Side-chain swaps in a minibinder against the toxin RelE

This site on the bacterial addiction module toxin RelE mixes greasy side chains with acidic and basic ones, so a binder must cover apolar surface without stranding charges away from water. Nothing here rests on measured binding; every structure and outcome is predicted.

Target sequence: MMEIFWTMLASQDRKRIREYIAEQNLMAAIELDERIGYSASSLAGQPYKGRNGRVEGTRELVIHPHFVLVYEVDSQWGKVYILRVLHTAQKWP

Starting binder, 88 residues: PTEEQERRTIEAFEGAGVSFTGLYYLAMLVAVIPEEAPAEHVAKKIERARRRLGREDYRRGLEAAIEVAQILGDREAEALVREALRRA

Backbone model:
């Protein structure tokens, strides 16, 4: 099982998403935040289940319905770094 | 890291002035600083950034990483990043 590390940038992404959705629907914000957390946790046992990312060296896990976790697997040190949480309509890189 | 250190780190990222791609490689580099990772691990992330980024993104990213290392008190990471910047 790999250790999941939330980067400060990804944690900020998650916070901003929660706050933005909560302005419209608090329960939806809670449910999405829980799904984001659960999805990231699943990578501990299945680090490669996301697709190869658009930025070389990253992977992407789609969080249905409209969000993507961008992450890096560092197998040498047994870590998965959650780099960003982005809405699928956002342009990246 | 404390909440203040996190806030200052986010500000350093947002002030770095790098491309969207640059932010990803900066995030990869900076992620290991809070873990006090071995010098080899830090050096590996620096080299990846060097290979993948254009010169301006790389230099600006290293400057931000130095700031983050200082915020978090990681003198060893700071030294490695400063040496990389000197050679950039």
């Amino acid at each position: 099982m790999m250790e999941i590390f939330w980067t400060m940038l990804a944690s900020q992404d998650r916070k901003r998403i929660r706050e933005y959705i909560a302005e419209q629907n608090l329960m939806a914000a809670i449910e999405l935040d829980e799904r984001i957390g659960y999805s990231a946790s699943s990578l501990a046992g299945q680090p490669y289940k996301g697709r190869n990312g658009r930025v070389e060296g990253t992977r992407e896990l789609v969080i249905h319905p409209h969000f993507v976790l961008v992450y890096e697997v560092d197998s040498q040190w047994g870590k998965v770094y959650i780099l960003r949480v982005l809405h699928t309509a956002q342009k990246w890189p | 890291p404390t909440e203040e250190q996190e806030r200052r780190t986010i500000e350093a990222f947002e002030g770095a002035g790098v491309s969207f791609t640059g932010l990803y490689y900066l995030a990869m580099l900076v992620a290991v600083i809070p873990e006090e990772a071995p010098a080899e691990h830090v050096a590996k992330k620096i080299e990846r950034a060097r290979r993948r980024l254009g010169r301006e993104d790389y230099r600006r990213g290293l400057e931000a990483a130095i700031e983050v290392a200082q915020i978090l008190g990681d003198r060893e990471a700071e030294a490695l990043v400063r040496e990389a910047l000197r050679r950039a």

Each mutant is made from, and compared with, the template, meaning the best design so far. Target residues are labelled as such; all others are the binder's.

1. Is H41->N predicted to be favourable or unfavourable for binding? Result: Strongly unfavourable. On helix 3, H41 hydrogen-bonds to target D74 and rests against target W77. The mutant cannot be placed reliably, perhaps because the shorter asparagine cannot reproduce the ring's combination of bonding and packing.

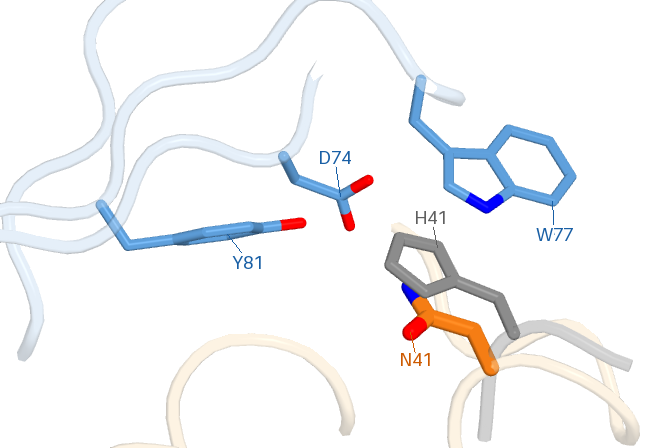
H41->N near target D74, W77 and Y81, with the old side chain gray, the new one orange and target residues blue. The close-ups each come from a single predicted structure, whose polar contacts are dashed; the text follows the consensus of the predictions, so the two can differ.

2. Is A31->Q expected to undermine what the template does well? Result: Yes, it undermines it. A31 on helix 2 sits against target Y81, whereas glutamine reaches target T7 and M8, hydrogen-bonding to the latter's backbone. Binder M28 loses target T58 and E72, suggesting that the added bulk shifts the helix.

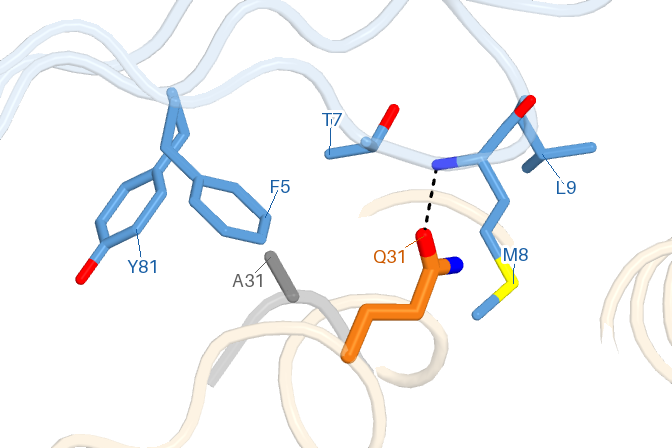
A31->Q near target T7, M8 and Y81.

3. Is P34->K predicted to improve on the template? Result: No, a step backward. The helix 2 proline only grazes target M8, while lysine packs against it. That gain may be outweighed as binder I10 loses target M8 and binder M28 loses target T58.

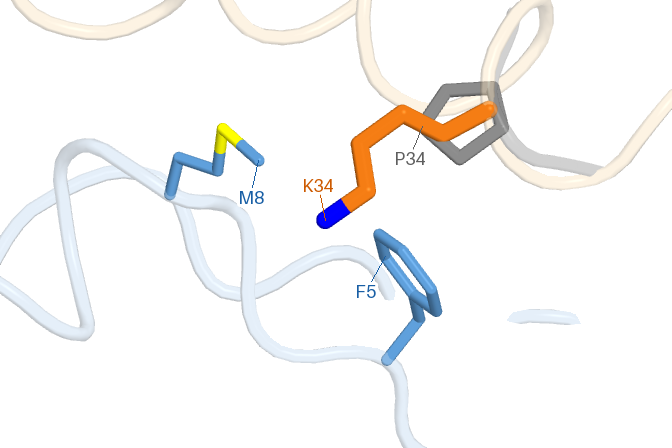
P34->K near target F5 and M8.

4. Is V32->I favourable or unfavourable for modelled binding? Result: Very unfavourable. V32 on helix 2 lightly brushes target Y81, and with isoleucine no dependable arrangement emerges. There may be no room for an extra carbon.

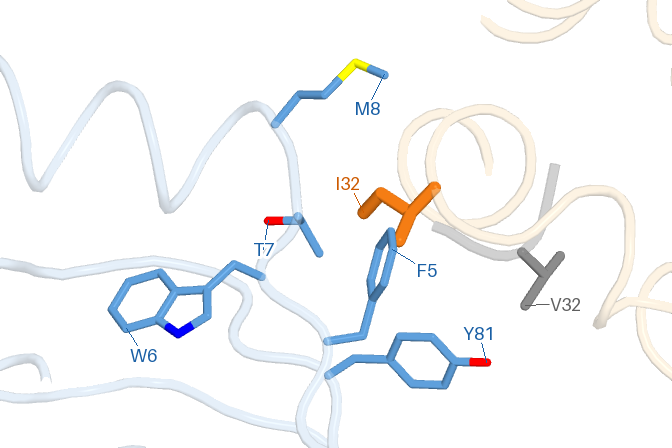
V32->I laid onto the template's pose, near target F5, T7 and Y81.

5. Is Y24->I predicted to undermine the template's strengths? Result: No, it builds on them greatly and becomes the template. Y24 on helix 2 contacts target V55, V70, R84 and W92; isoleucine keeps only target V55 and R84. A compact hydrophobe may fit more comfortably than the long phenol, though the contacts alone do not explain the gain.

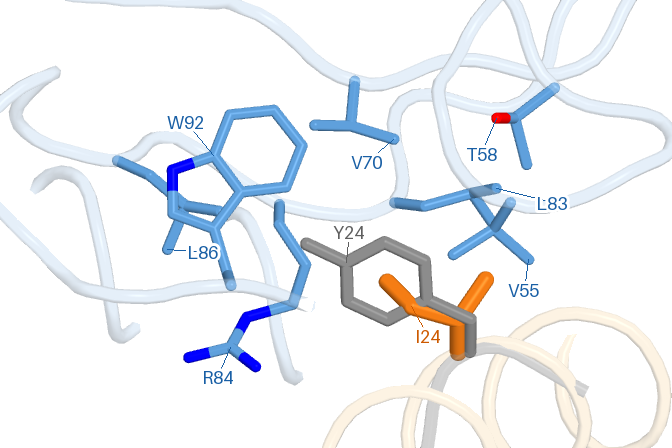
Y24->I among target V55, V70, R84 and W92.

6. Would K45->L be expected to improve on the template? Result: No, a large step backward. K45 on helix 3 forms salt bridges with target E72 and D74, while leucine makes no lasting contact. These acids probably need a positive partner here.

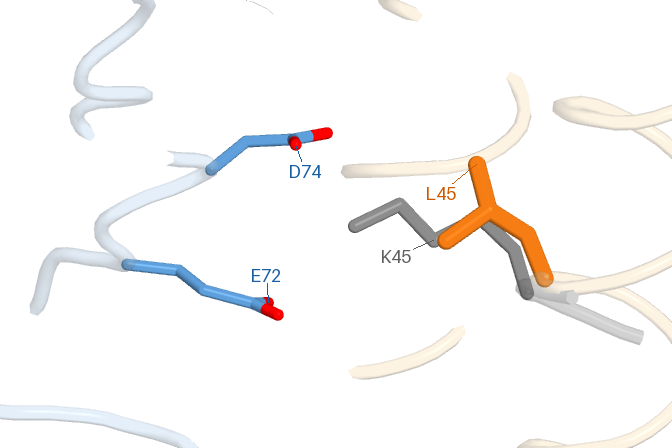
K45->L beside target E72 and D74.

7. Is the predicted effect of T21->M on binding favourable or unfavourable? Result: Unfavourable. T21 on helix 2 skims target V55 and P93, and methionine skims only the valine. Such faint contacts leave the decline unexplained.

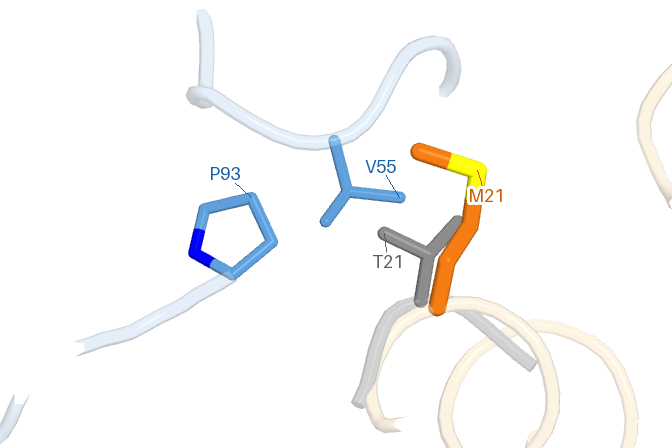
T21->M near target V55 and P93.

8. Does P38->D undermine the template's predicted binding? Result: No, it keeps pace, and the template stays. This loop proline leans on target W77, which aspartate hardly reaches, so that packing appears dispensable.

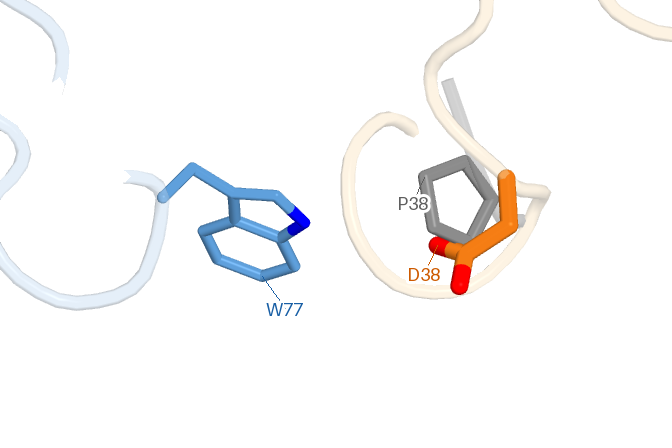
P38->D beside target W77.

9. Is R52->N a predicted improvement on the template? Result: Yes, an improvement, and it is carried forward. Asparagine on helix 3 still touches target E56 but gives up arginine's salt bridge to it. The benefit may arise along the helix, where E40 gains a hydrogen bond to target Q76 and K44 a salt bridge to target D74.

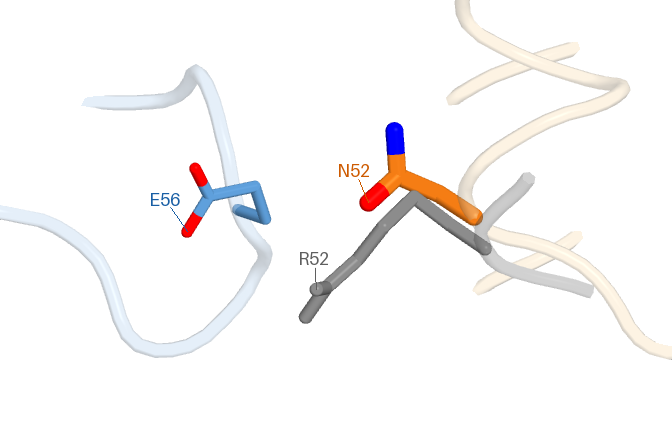
R52->N beside target E56.

10. Is K44->R expected to be favourable or unfavourable for binding? Result: Neither; it looks neutral, and lysine stays. K44 on helix 3 pairs with target D74 and lies against target W77. Arginine instead hydrogen-bonds to target Q76 as E40 loses that bond, apparently an even trade.

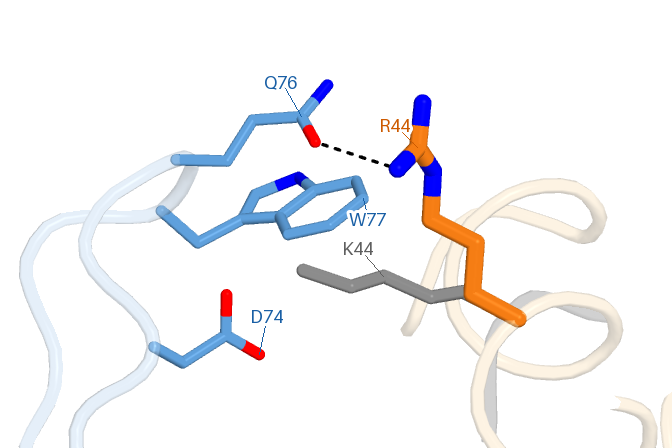
K44->R near target D74, Q76 and W77.

11. Is A27->I predicted to undermine what the template does well? Result: No, it builds on it and joins the template. A27 on helix 2 scarcely reaches target T7, L9 and L83. Isoleucine packs against these and target R84, probably filling space that alanine leaves empty.

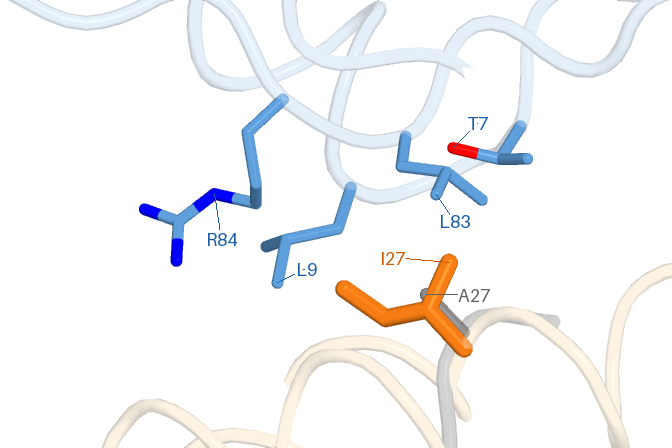
A27->I among target T7, L9, L83 and R84.

12. Is F13->Q expected to improve on the template? Result: Yes, an improvement, and the swap is kept. Either side chain on helix 1 contacts target L9. With glutamine, I10 regains target M8 and E14 reaches target L9, so removing the ring may let the helix settle better.

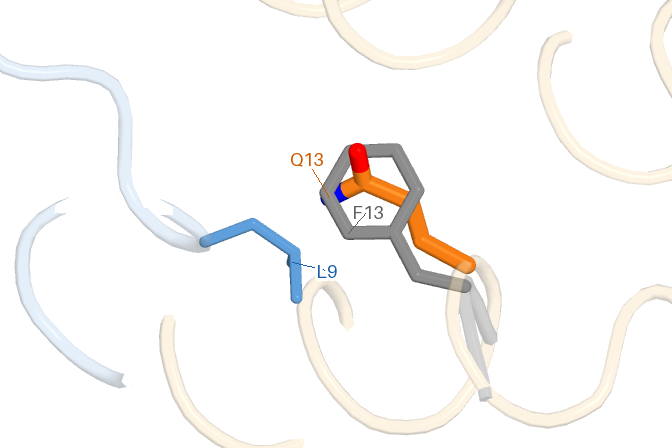
F13->Q beside target L9.

13. Is K44->A favourable or unfavourable for predicted binding? Result: Neither, so the template stands. Alanine gives up lysine's contacts with target D74 and W77 at no evident cost, suggesting that this salt bridge contributes little.

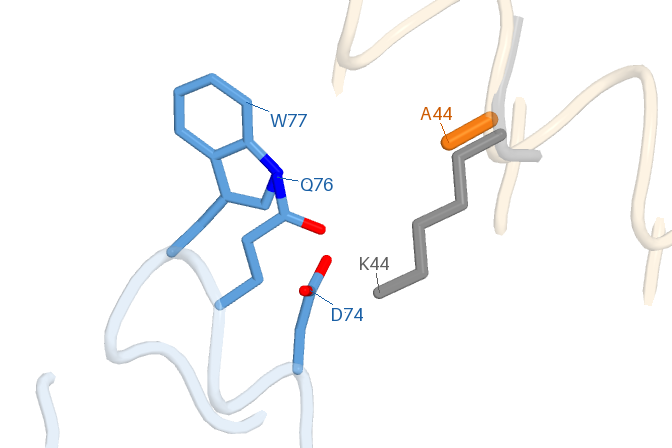
K44->A near target D74, Q76 and W77.

14. Is M28->I expected to undermine the template's strengths? Result: Yes, severely. M28 on helix 2 lies against target E72 and L83, and the mutant has no trustworthy placement. Methionine's flexible, unbranched chain may reach where branched isoleucine cannot.

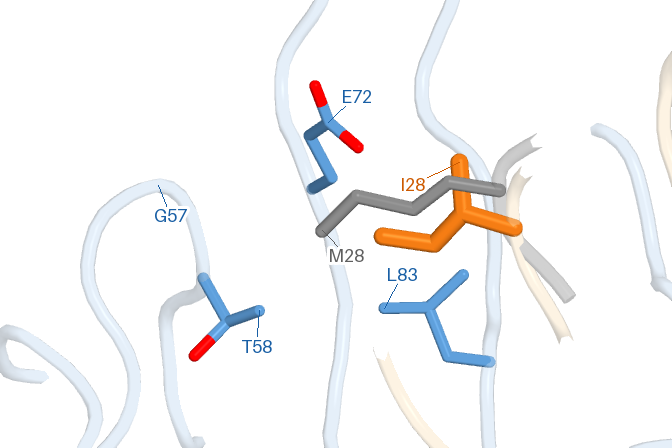
M28->I near target T58, E72 and L83.

15. Is E14->I predicted to improve on the template? Result: No, a long step backward. E14 on helix 1 touches target L9 and forms a salt bridge with target R16. With isoleucine the binding geometry becomes uncertain, plausibly because that charge pair anchors the helix.

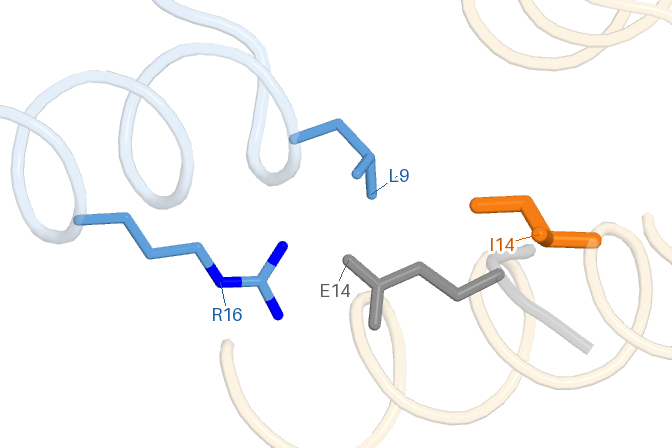
E14->I laid onto the template's pose, near target L9 and R16.

16. Is K44->Y modelled as favourable or unfavourable for binding? Result: Neither; it looks neutral and is not kept. Tyrosine retains lysine's contact with target W77 but not its salt bridge to target D74, again pointing to a tolerant position.

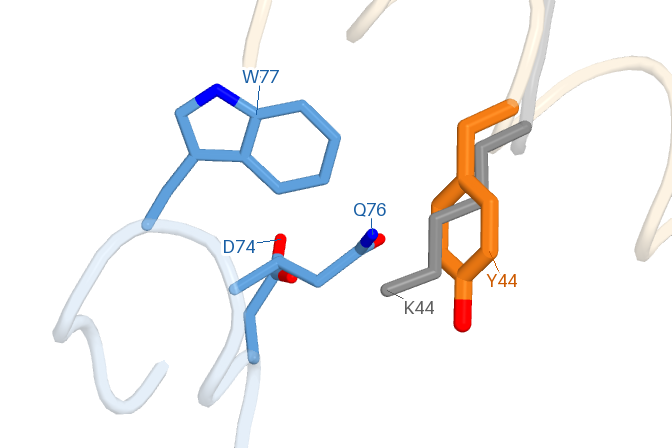
K44->Y near target D74, Q76 and W77.

17. Does A31->F undermine the template's computed binding? Result: Yes, badly. Alanine nestles against target Y81, but phenylalanine yields no convincing complex. As with glutamine, the likely problem is lack of room.

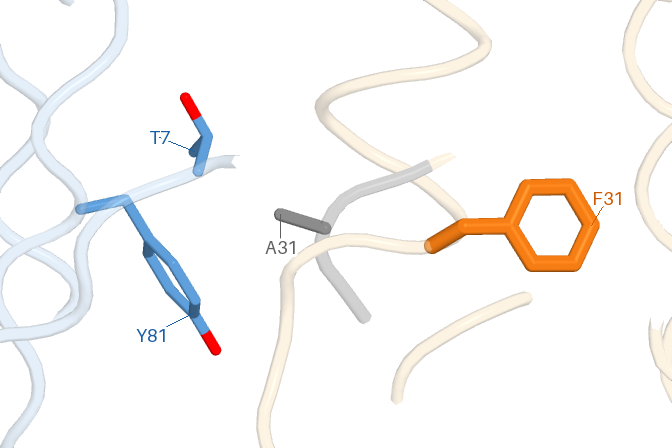
A31->F laid onto the template's pose, near target T7 and Y81.

18. Would Q13->T be expected to improve on the template? Result: No, roughly equal, and glutamine stays. Threonine only grazes target L9, which glutamine packs against. Being smaller or more polar than phenylalanine may matter more than that contact.

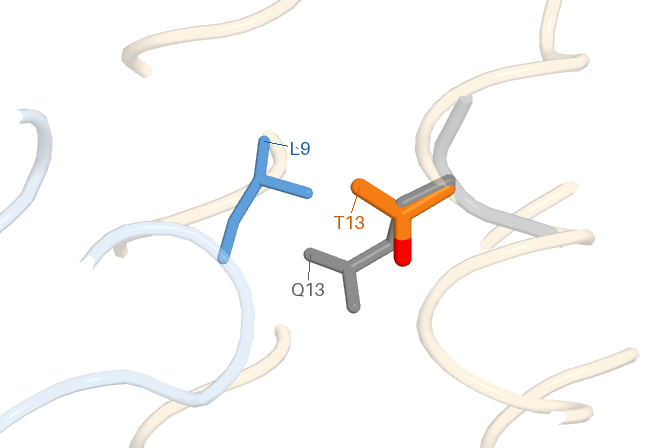
Q13->T beside target L9.

19. Is E35->Q predicted to be favourable or unfavourable for binding? Result: Neither, and the template is unchanged. Like glutamate, glutamine on helix 2 touches target F5 and hydrogen-bonds to target Y81. The salt bridge with target K79 becomes a hydrogen bond, which seems sufficient.

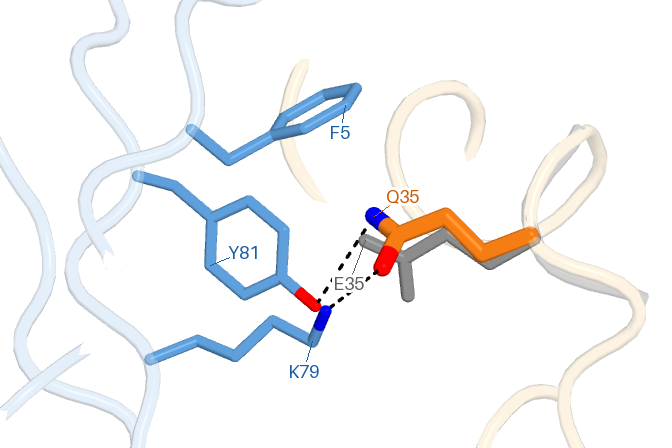
E35->Q near target F5, K79 and Y81.

The best design overall carries F13->Q/Y24->I/A27->I/R52->N. It is predicted to bind far better than the start, with a confidently modelled interface.

Final sequence: PTEEQERRTIEAQEGAGVSFTGLIYLIMLVAVIPEEAPAEHVAKKIERARRNLGREDYRRGLEAAIEVAQILGDREAEALVREALRRA

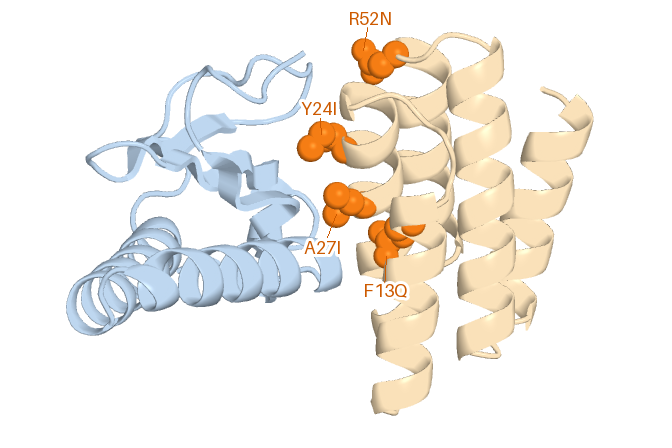
The whole final complex, with the target pale blue, the binder pale orange and side chains that differ from the start as orange spheres.

The predictions favour a closely fitted apolar centre on helix 2: compact I24 against target V55 and R84, space-filling I27 against target T7, L9 and L83, and flexible M28 against target E72 and L83. Beside target Y81, they prefer A31 and V32 to the larger side chains tried.

Around that centre, they favour an acid at 14 for target R16, histidine at 41 for target D74 and W77, and a positive charge at 45 for target E72 and D74. Neutral polar residues suit 13 and 52, while 35, 38 and 44 tolerate the swaps tried. They argue against adding bulk at 31 or 32, branching at 28, placing methionine at 21 or lysine at 34, and trading the charges at 14 or 45 for hydrocarbon.